# Nanobody design review: RegA

The target is RegA, the response regulator of a two-component system.

Target sequence: MKTCLLIDDDALYLSALKRSLERRGYRVETAMTSVEAIAAATAHAPDFALVDLKLAEDSGLDLVGPLREAHAATRIVLVTGYASVATAVEAIKRGADHYLAKPTTVDAILRAIGEKEGAEPEPEDTMTPLSRLEWEHIQQAMIDSQGNISAAARLLGMHRRSLQRKLAKKPGRERRSPDELD

Starting nanobody, numbered sequentially along the chain: QVQLVESGGGLVQAGGSLRLSCAASGRISSNYDVGWFRQAPGKEREIVGAISAASRITYYADSVRGRVTISRDYAQNTVYLQMNSLKPEDTAVYYCAADEAVEGLLMSDEDFFDYWGQGTQVTVSS

Predicted structure:
């Protein structure tokens, strides 16, 4: 039986995901803080860790190193609603094995931890989930900053010039029309 | 209090297309995830796909990926399942189901869906 450690400060998210993974035969431990997460990793040596980037008083990004040191074989996946290209790159550099944007599905999580077949990496030169999430975050940051590019770049954690370049482009083509929004 | 009504089922030739509708009433709102499930004779009910309430993501089972599209009309409180390139193995009773959304996660397990329609029969002939 494989063990998953779920690290997130959203109790409803944890409860739903835990129940779904247990139904699939996983033993699931949860943690809502970095202290709890490190203790659980040390105690259980999980096969997989799903780490939210934003914890109430902590950063999940800072957990990647300690989790890797606690058990080198743990597959570490960051899952977050506050994704950016910069944070994804930093997560991988710190030793994360994969990075997922919220909202996500259990199927996508299982593919990210290597437990489900059939998932080739998305083609590099077409639409990717990260490219789409990046575009949506950029649009929301521009709205939140009332069109101020410098303020939006600060919200996104990227250089102003990089944001300007990205605003000149749209994300890769999806199967739906650009104006189909839910 | 909450009702889901499927429509659009019927007999179709292999290779054809069909659009199913799931009309919701009562307390179902834009905060609910909607899933499509199917049950072929003698088999367990399985997910076809789902569409999230508060986000623009969808999920499709591998058996139908590329052949189906789920869309949502919030004004009419209706979710659609467009099925193309139909095969005889797609013959089943199709159900729509709804569940209160969990932020950040689109559920695909039928146990999580509290509200179910009565089902509509789809028969694909060879």
């Amino acid at each position: 039986m494989k063990t998953c450690l779920l690290i997130d400060d959203d109790a409803l998210y944890l409860s739903a995901l835990k129940r779904s993974l247990e139904r699939r035969g996983y033993r699931v431990e949860t943690a809502m803080t970095s202290v709890e997460a490190i203790a659980a990793a040390t105690a259980h040596a999980p096969d997989f860790a799903l780490v939210d980037l934003k914890l109430a008083e902590d950063s999940g990004l800072d957990l990647v190193g300690p989790l890797r040191e606690a058990h080198a074989a743990t597959r570490i996946v960051l899952v977050t609603g506050y994704a950016s290209v910069a944070t994804a790159v930093e997560a991988i550099k710190r030793g994360a094995d994969h990075y997922l944007a919220k909202p996500t599905t259990v199927d996508a999580i299982l593919r990210a931890i290597g437990e489900k077949e059939g998932a080739e990496p998305e083609p590099e030169d077409t639409m990717t989930p990260l490219s789409r999430l990046e575009w949506e975050h950029i649009q929301q940051a521009m709205i939140d900053s009332q069109g101020n590019i410098s303020a939006a770049a600060r919200l996104l954690g990227m250089h102003r010039r990089s944001l300007q370049r990205k605003l000149a482009k749209k994300p890769g083509r999806e199967r739906r029309s650009p104006d189909e929004l839910d | 209090q909450v009702q889901l009504v499927e429509s659009g089922g019927g007999l179709v030739q292999a290779g054809g297309s069909l659009r199913l509708s799931c009309a919701a009433s009562g307390r179902i709102s834009s905060n609910y995830d909607v899933g499509w499930f199917r049950q072929a004779p003698g088999k367990e009910r399985e997910i076809v796909g789902a569409i999230s309430a508060a986000s623009r993501i969808t999920y499709y089972a591998d058996s139908v990926r590329g052949r189906v599209t789920i869309s949502r009309d919030y004004a009419q409180n209706t979710v659609y399942l467009q099925m193309n390139s139909l095969k005889p193995e797609d013959t089943a009773v199709y159900y729509c189901a709804a569940d209160e959304a969990v932020e950040g996660l689109l559920m695909s397990d039928e146990d999580f869906f509290d509200y179910w329609g009565q089902g509509t029969q789809v028969t694909v002939s060879s």

All structures and effects described here come from computational prediction, and none has been confirmed by experiment.

## Arg56Asp and Leu106Asp

The mutant carrying Arg56Asp and Leu106Asp underperforms the starting design in silico by a wide margin. In the starting design, CDR2 residue Arg56 only grazes target Arg132, while CDR3 residue Leu106 packs against target Thr105 and forms a backbone-to-backbone hydrogen bond with target Thr104. The mutant has no reliable pose. Aspartate at 106 may put a charge where nonpolar packing is needed, though the charge reversal at 56 could also contribute.

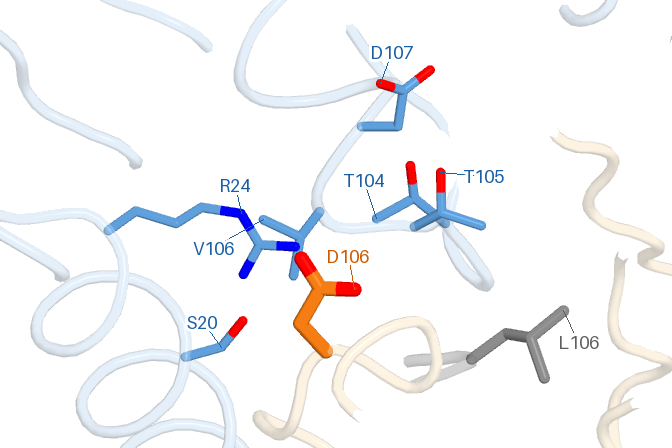
Leu106Asp with target Thr104, Thr105 and Val106, showing the old side chain in gray, the new one in orange and target residues in blue. Each close-up shows one of several predicted models, with close polar atoms joined by dashes; the discussion ignores those that don't recur across predictions.

## Arg56Gly and Leu105Phe

Together, Arg56Gly and Leu105Phe are predicted to impair binding severely. Binder Leu105, in CDR3, nestles between target helix residues Tyr13, Ala16 and Leu17 and target loop residues Thr104 and Thr105. Phenylalanine is also hydrophobic, but its rigid ring may not fit this space. Glycine meanwhile removes the side chain that brushed target Arg132. No dependable complex emerges to separate the effects.

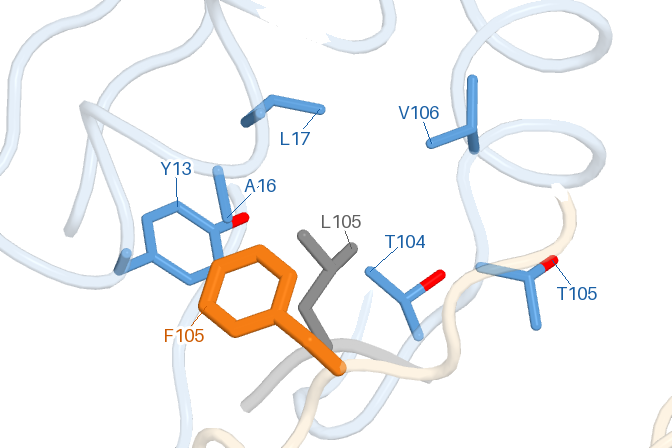
Leu105Phe with target Tyr13, Ala16, Leu17 and Thr104.

## Ile51Asp and Phe112Gly

With Ile51Asp and Phe112Gly, the nanobody heavily underperforms in silico. CDR3 residue Phe112 lies against Ala16, Arg19 and Ser20 on the target helix, and glycine leaves no side chain to cover that surface. Ile51, in CDR2, has no consistent target contact, but this position usually faces the nanobody's core, where a charge is costly. Either mutation could explain why the pose becomes uncertain.

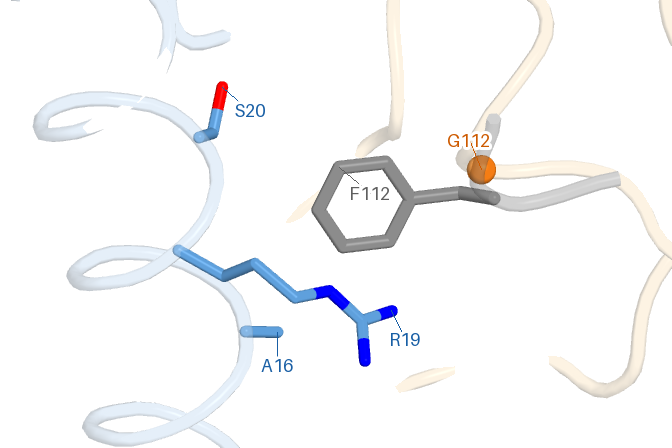
Phe112Gly with target Ala16, Arg19 and Ser20.

## Ser55Tyr and Leu105Arg

Ser55Tyr combined with Leu105Arg is predicted to impair binding sharply, leaving no trustworthy pose. Ser55, in CDR2, makes no lasting target contact. Arginine at 105 would bring a long, charged side chain into the largely nonpolar site around target Tyr13, Ala16 and Leu17. That mismatch is the likelier cause, although the bulk of tyrosine at 55 is not tested alone.

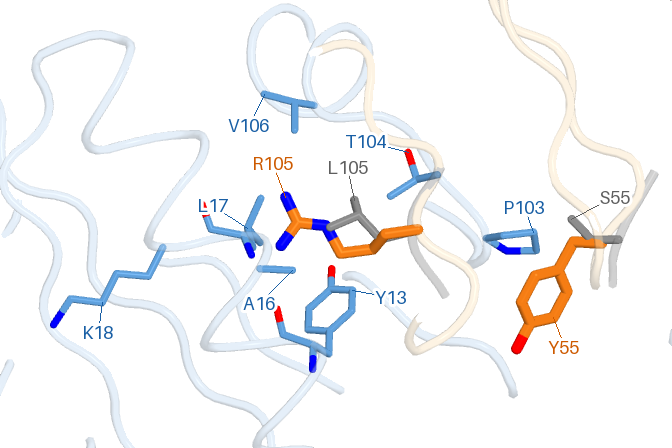
Leu105Arg and Ser55Tyr with target residues including Tyr13, Ala16, Leu17 and Pro103.

## Arg56Ile and Asp111Gln

The Arg56Ile and Asp111Gln mutant underperforms badly in silico. CDR3 residue Asp111 packs against target Arg23 and forms a salt bridge with it. Glutamine can hydrogen-bond, but it lacks the negative charge that suits this arginine-rich helix. Losing the salt bridge plausibly matters more than losing the light touch of Arg56 on target Arg132, but the mutant cannot be placed reliably enough to check.

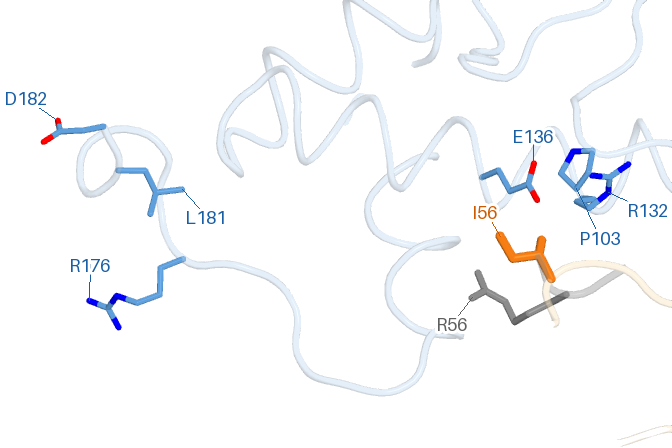
Arg56Ile with target Pro103, Arg132 and Glu136.

## Ser55Gln and Tyr59Arg

Introducing Ser55Gln and Tyr59Arg is predicted to impair binding greatly. CDR2 residue Tyr59 rests on target Thr105 and Asp107, whereas Ser55 has no regular partner. Arginine might seem a good match for that aspartate, yet no convincing pose forms. The flat ring may supply packing that a flexible, charged chain cannot, with the share due to Gln55 unknown.

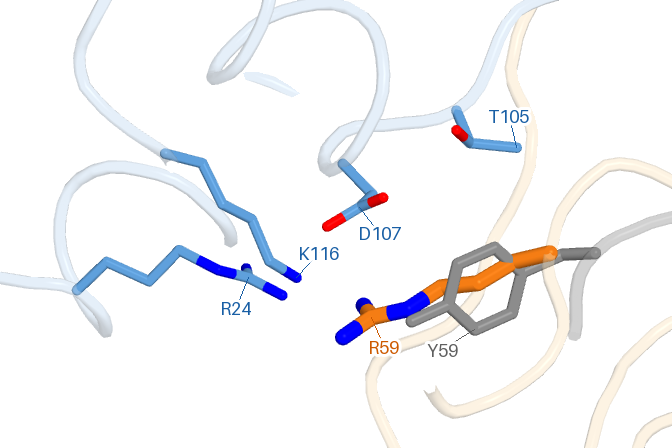
Tyr59Arg with target Thr105 and Asp107.

## Ser55Gly and Arg56Ser

The mutant with Ser55Gly and Arg56Ser outperforms the starting design in silico and becomes the current lead. Position 55 still has no stable target contact. Ser56 trades the arginine's glancing contact with target Arg132 for equally light ones with Pro103, Glu124, Asp125 and Thr126.

Such faint contacts do not explain the gain well. Removing a positive charge near target Arg132 may help, or glycine may let CDR2 turn more comfortably. Arg56 is evidently dispensable in this setting, which shifts suspicion toward the partner mutations in the earlier mutants that replaced it.

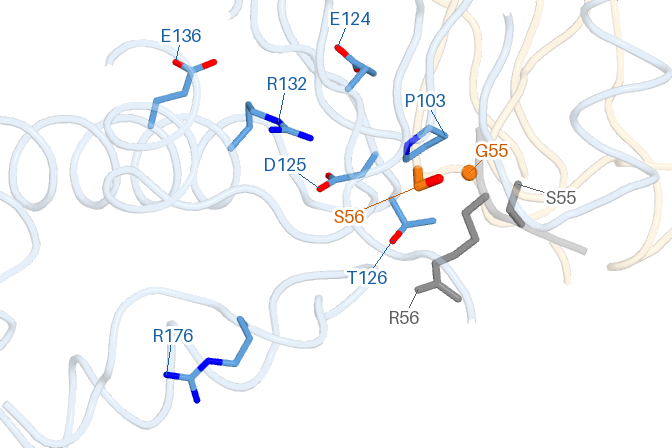
Arg56Ser and Ser55Gly with target Pro103, Glu124, Asp125, Thr126 and Arg132.

## Ile57Asn and Gly104Lys

Added to the current lead, Ile57Asn and Gly104Lys are predicted to impair binding drastically. Both positions meet the same target loop: Ile57, in CDR2, packs against Pro103 and Thr104, and Gly104, in CDR3, hydrogen-bonds backbone to backbone with Thr104. Asparagine gives up hydrophobic surface, while lysine adds bulk and positive charge near target Lys102. Either could account for the loss of a well-defined pose.

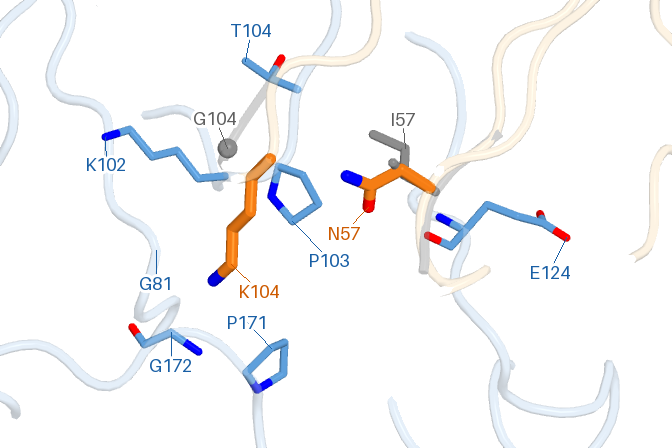
Gly104Lys and Ile57Asn with target Lys102, Pro103 and Thr104.

## Tyr59Arg and Gly104Thr

Tyr59Arg paired with Gly104Thr underperforms the current lead in silico by a long way, and the pose is unresolved. The tyrosine ring that covered target Thr105 and Asp107 is again removed. Threonine branches close to the backbone and may disfavor the conformation that lets binder position 104 pair with target Thr104. Arg59 has now fared poorly with different partners, which implicates it without isolating it.

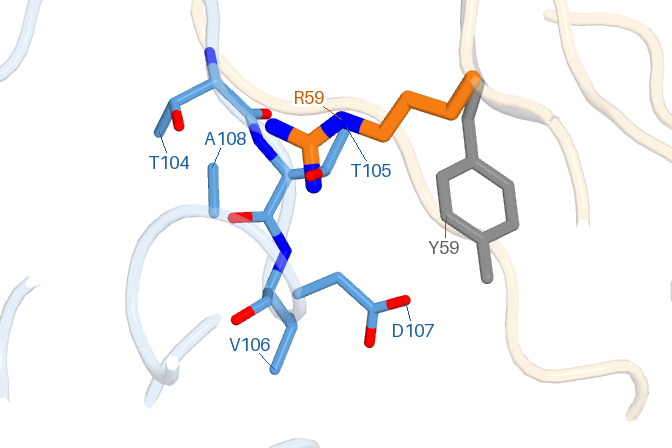
Tyr59Arg with target Thr104, Thr105 and Asp107.

## Thr58His and Leu105Ser

A mutant bearing Thr58His and Leu105Ser is predicted to impair binding markedly and yields no credible pose. CDR2 residue Thr58 only skims target Glu124, so it has little direct contact to lose. Serine at 105 would leave the site by target Tyr13, Ala16 and Leu17 mostly empty. Alongside the phenylalanine and arginine mutants, this suggests that the site selects for both shape and hydrophobicity.

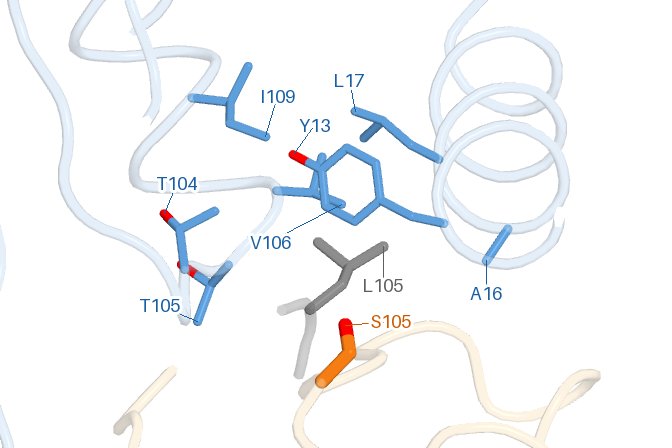
Leu105Ser with target Tyr13, Ala16, Leu17 and Thr104.

## Met107Ile and Ser108Thr

Met107Ile and Ser108Thr, both in CDR3, are predicted to improve binding, and this mutant takes over as the current lead. Met107 makes only marginal contact with target Ala16 and Ser20, whereas Ile107 packs properly against Ala16. Thr108 brushes target Arg24 just as serine did. Binder Leu105 stops packing against target Thr105 but keeps its other partners.

A compact, branched side chain may suit the small exposed surface of alanine better than flexible methionine does. Threonine could also help by steadying the loop, so the gain belongs to the pair.

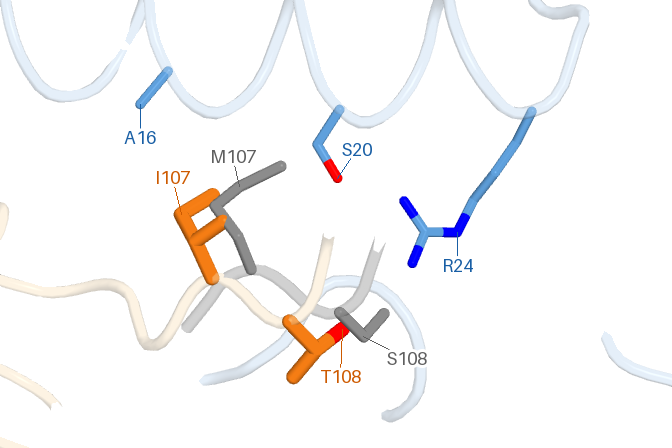
Met107Ile and Ser108Thr with target Ala16, Ser20 and Arg24.

## Glu103Trp and Leu105Phe

In silico, the Glu103Trp and Leu105Phe mutant underperforms the current lead dramatically. CDR3 residue Glu103 lightly touches target Asp10 and Tyr13, while Leu105 fills the space among target Tyr13, Ala16, Leu17 and Thr104. Large rings at both positions may overcrowd the loop. As in the earlier Phe105 mutant, the placement on the target becomes unreliable.

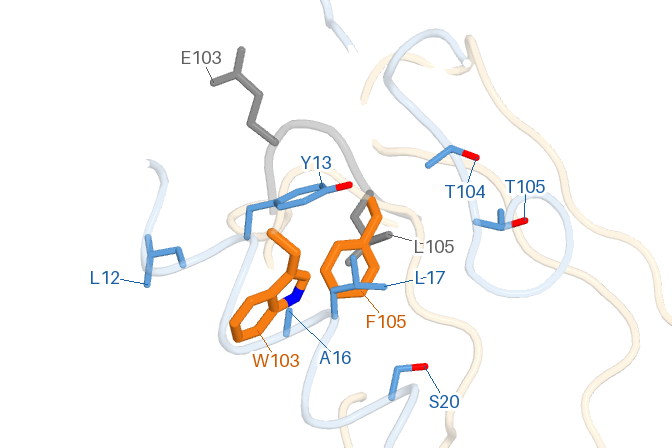
Leu105Phe and Glu103Trp with target Tyr13, Ala16, Leu17 and Thr104.

## Ile28Thr and Val102Ile

Ile28Thr with Val102Ile performs about level with the current lead in silico, and neither mutation is carried forward. Position 28, in CDR1, has no persistent target contact before or after. In CDR3, Val102 packs against target Tyr13 and Ala16, while Ile102 keeps only Tyr13. The site appears to tolerate a slightly larger aliphatic residue without rewarding it.

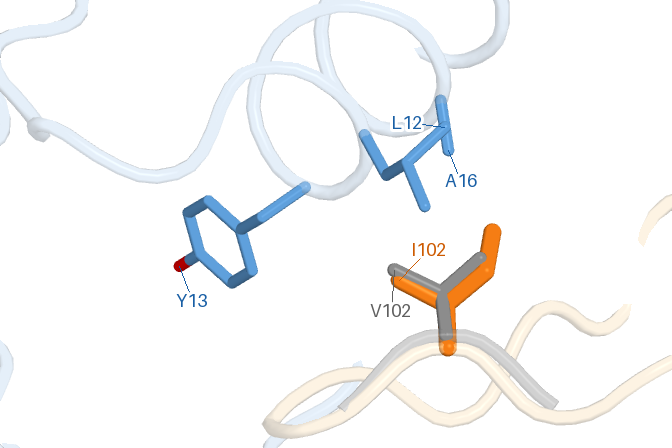
Val102Ile with target Leu12, Tyr13 and Ala16.

## Val102Asn and Gly104Arg

Val102Asn and Gly104Arg together are predicted to impair binding strongly. The pose shifts, and polar Asn102 only grazes target Leu12, Tyr13 and Ala16, losing the valine's packing. Arg104 keeps the backbone hydrogen bond to target Thr104, packs against Asp10, Tyr13 and Lys102, and forms a salt bridge with Asp10. Binder Leu105 also regains target Thr105.

The added contacts do not make a better design. Arg104 sits close to the positive charge of target Lys102, and this repulsion, the weaker packing at binder position 102 or the displacement itself may outweigh them.

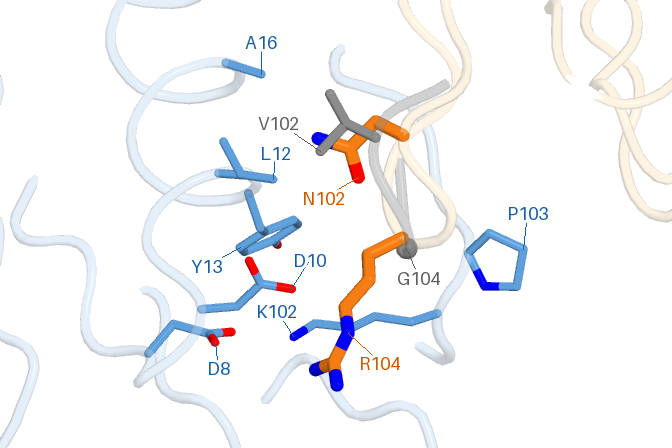
Gly104Arg and Val102Asn with target Asp10, Tyr13, Ala16 and Lys102.

## Ser56Gly and Glu103Trp

The Ser56Gly and Glu103Trp mutant underperforms in silico, so the current lead stands. Gly56 exchanges a faint contact with target Pro103 for a backbone hydrogen bond to Glu136. Trp103 packs against target Gly81 and Lys102, away from the Asp10 and Tyr13 that glutamate brushed. The pose moves, and binder Leu105 again reaches target Thr105.

Making room for tryptophan may pull the nanobody into a less favorable position, although the contacts alone do not establish this. Because Gly56 and Trp103 still allow a pose here, Phe105 looks like the main disruption in the earlier mutants that contained them.

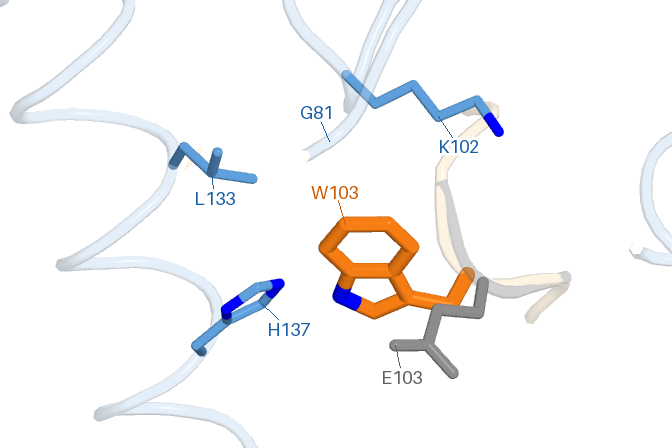
Glu103Trp with target Gly81 and Lys102.

## What RegA wants from a binder

The best design overall carries Ser55Gly, Arg56Ser, Met107Ile and Ser108Thr. It far outperforms the starting nanobody in silico, and its interface is predicted with confidence.

Final sequence: QVQLVESGGGLVQAGGSLRLSCAASGRISSNYDVGWFRQAPGKEREIVGAISAAGSITYYADSVRGRVTISRDYAQNTVYLQMNSLKPEDTAVYYCAADEAVEGLLITDEDFFDYWGQGTQVTVSS

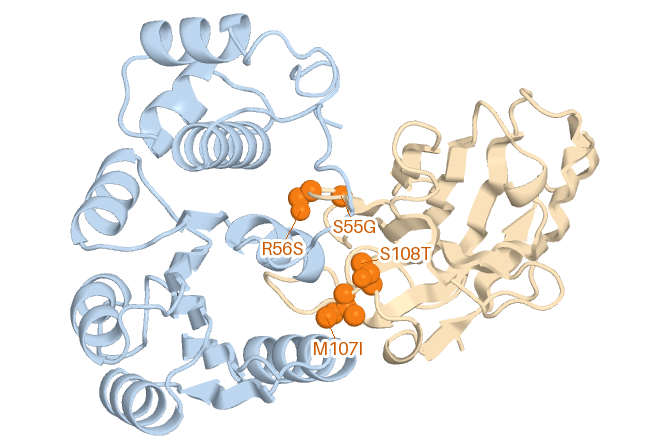
The final complex, with the target in pale blue, the binder in pale orange and side chains that differ from the start as orange spheres.

The predictions favor a close-fitting hydrophobic CDR3 against the target helix bearing Tyr13, Ala16 and Leu17. Binder Leu105 is central, since every mutant replacing it fares far worse, though always with another mutation present. Around it, the favored residues are valine or isoleucine at 102, isoleucine at 107 paired with threonine at 108, and Phe112 across target Ala16, Arg19 and Ser20.

The target loop from Pro103 to Thr105 is held by backbone pairing and packing. Binder Gly104 and Leu106 hydrogen-bond to the backbone of target Thr104, and Leu106 also rests on Thr105. From CDR2, Ile57 covers target Pro103 and Thr104, while Tyr59 packs against target Thr105 and Asp107 and hydrogen-bonds to the latter. Small residues, glycine and serine, are favored at binder positions 55 and 56.

Acidic side chains match the target's arginines. Binder Asp109 forms a salt bridge with Arg24 and a hydrogen bond to Ser20, Asp111 pairs with Arg23, and framework Asp62 pairs with Arg111. Asp109 and Asp62 are never mutated, so their value is inferred from the modelled structure alone, as is any cost of framework Arg65 lying near target Arg111.

The predictions disfavor polar or charged replacements for the binder's packing residues, neutralizing Asp111, stripping Phe112 of its ring, and adding bulk at positions 103 to 105. They lean toward modest changes that refine the edges of the interface while preserving its core.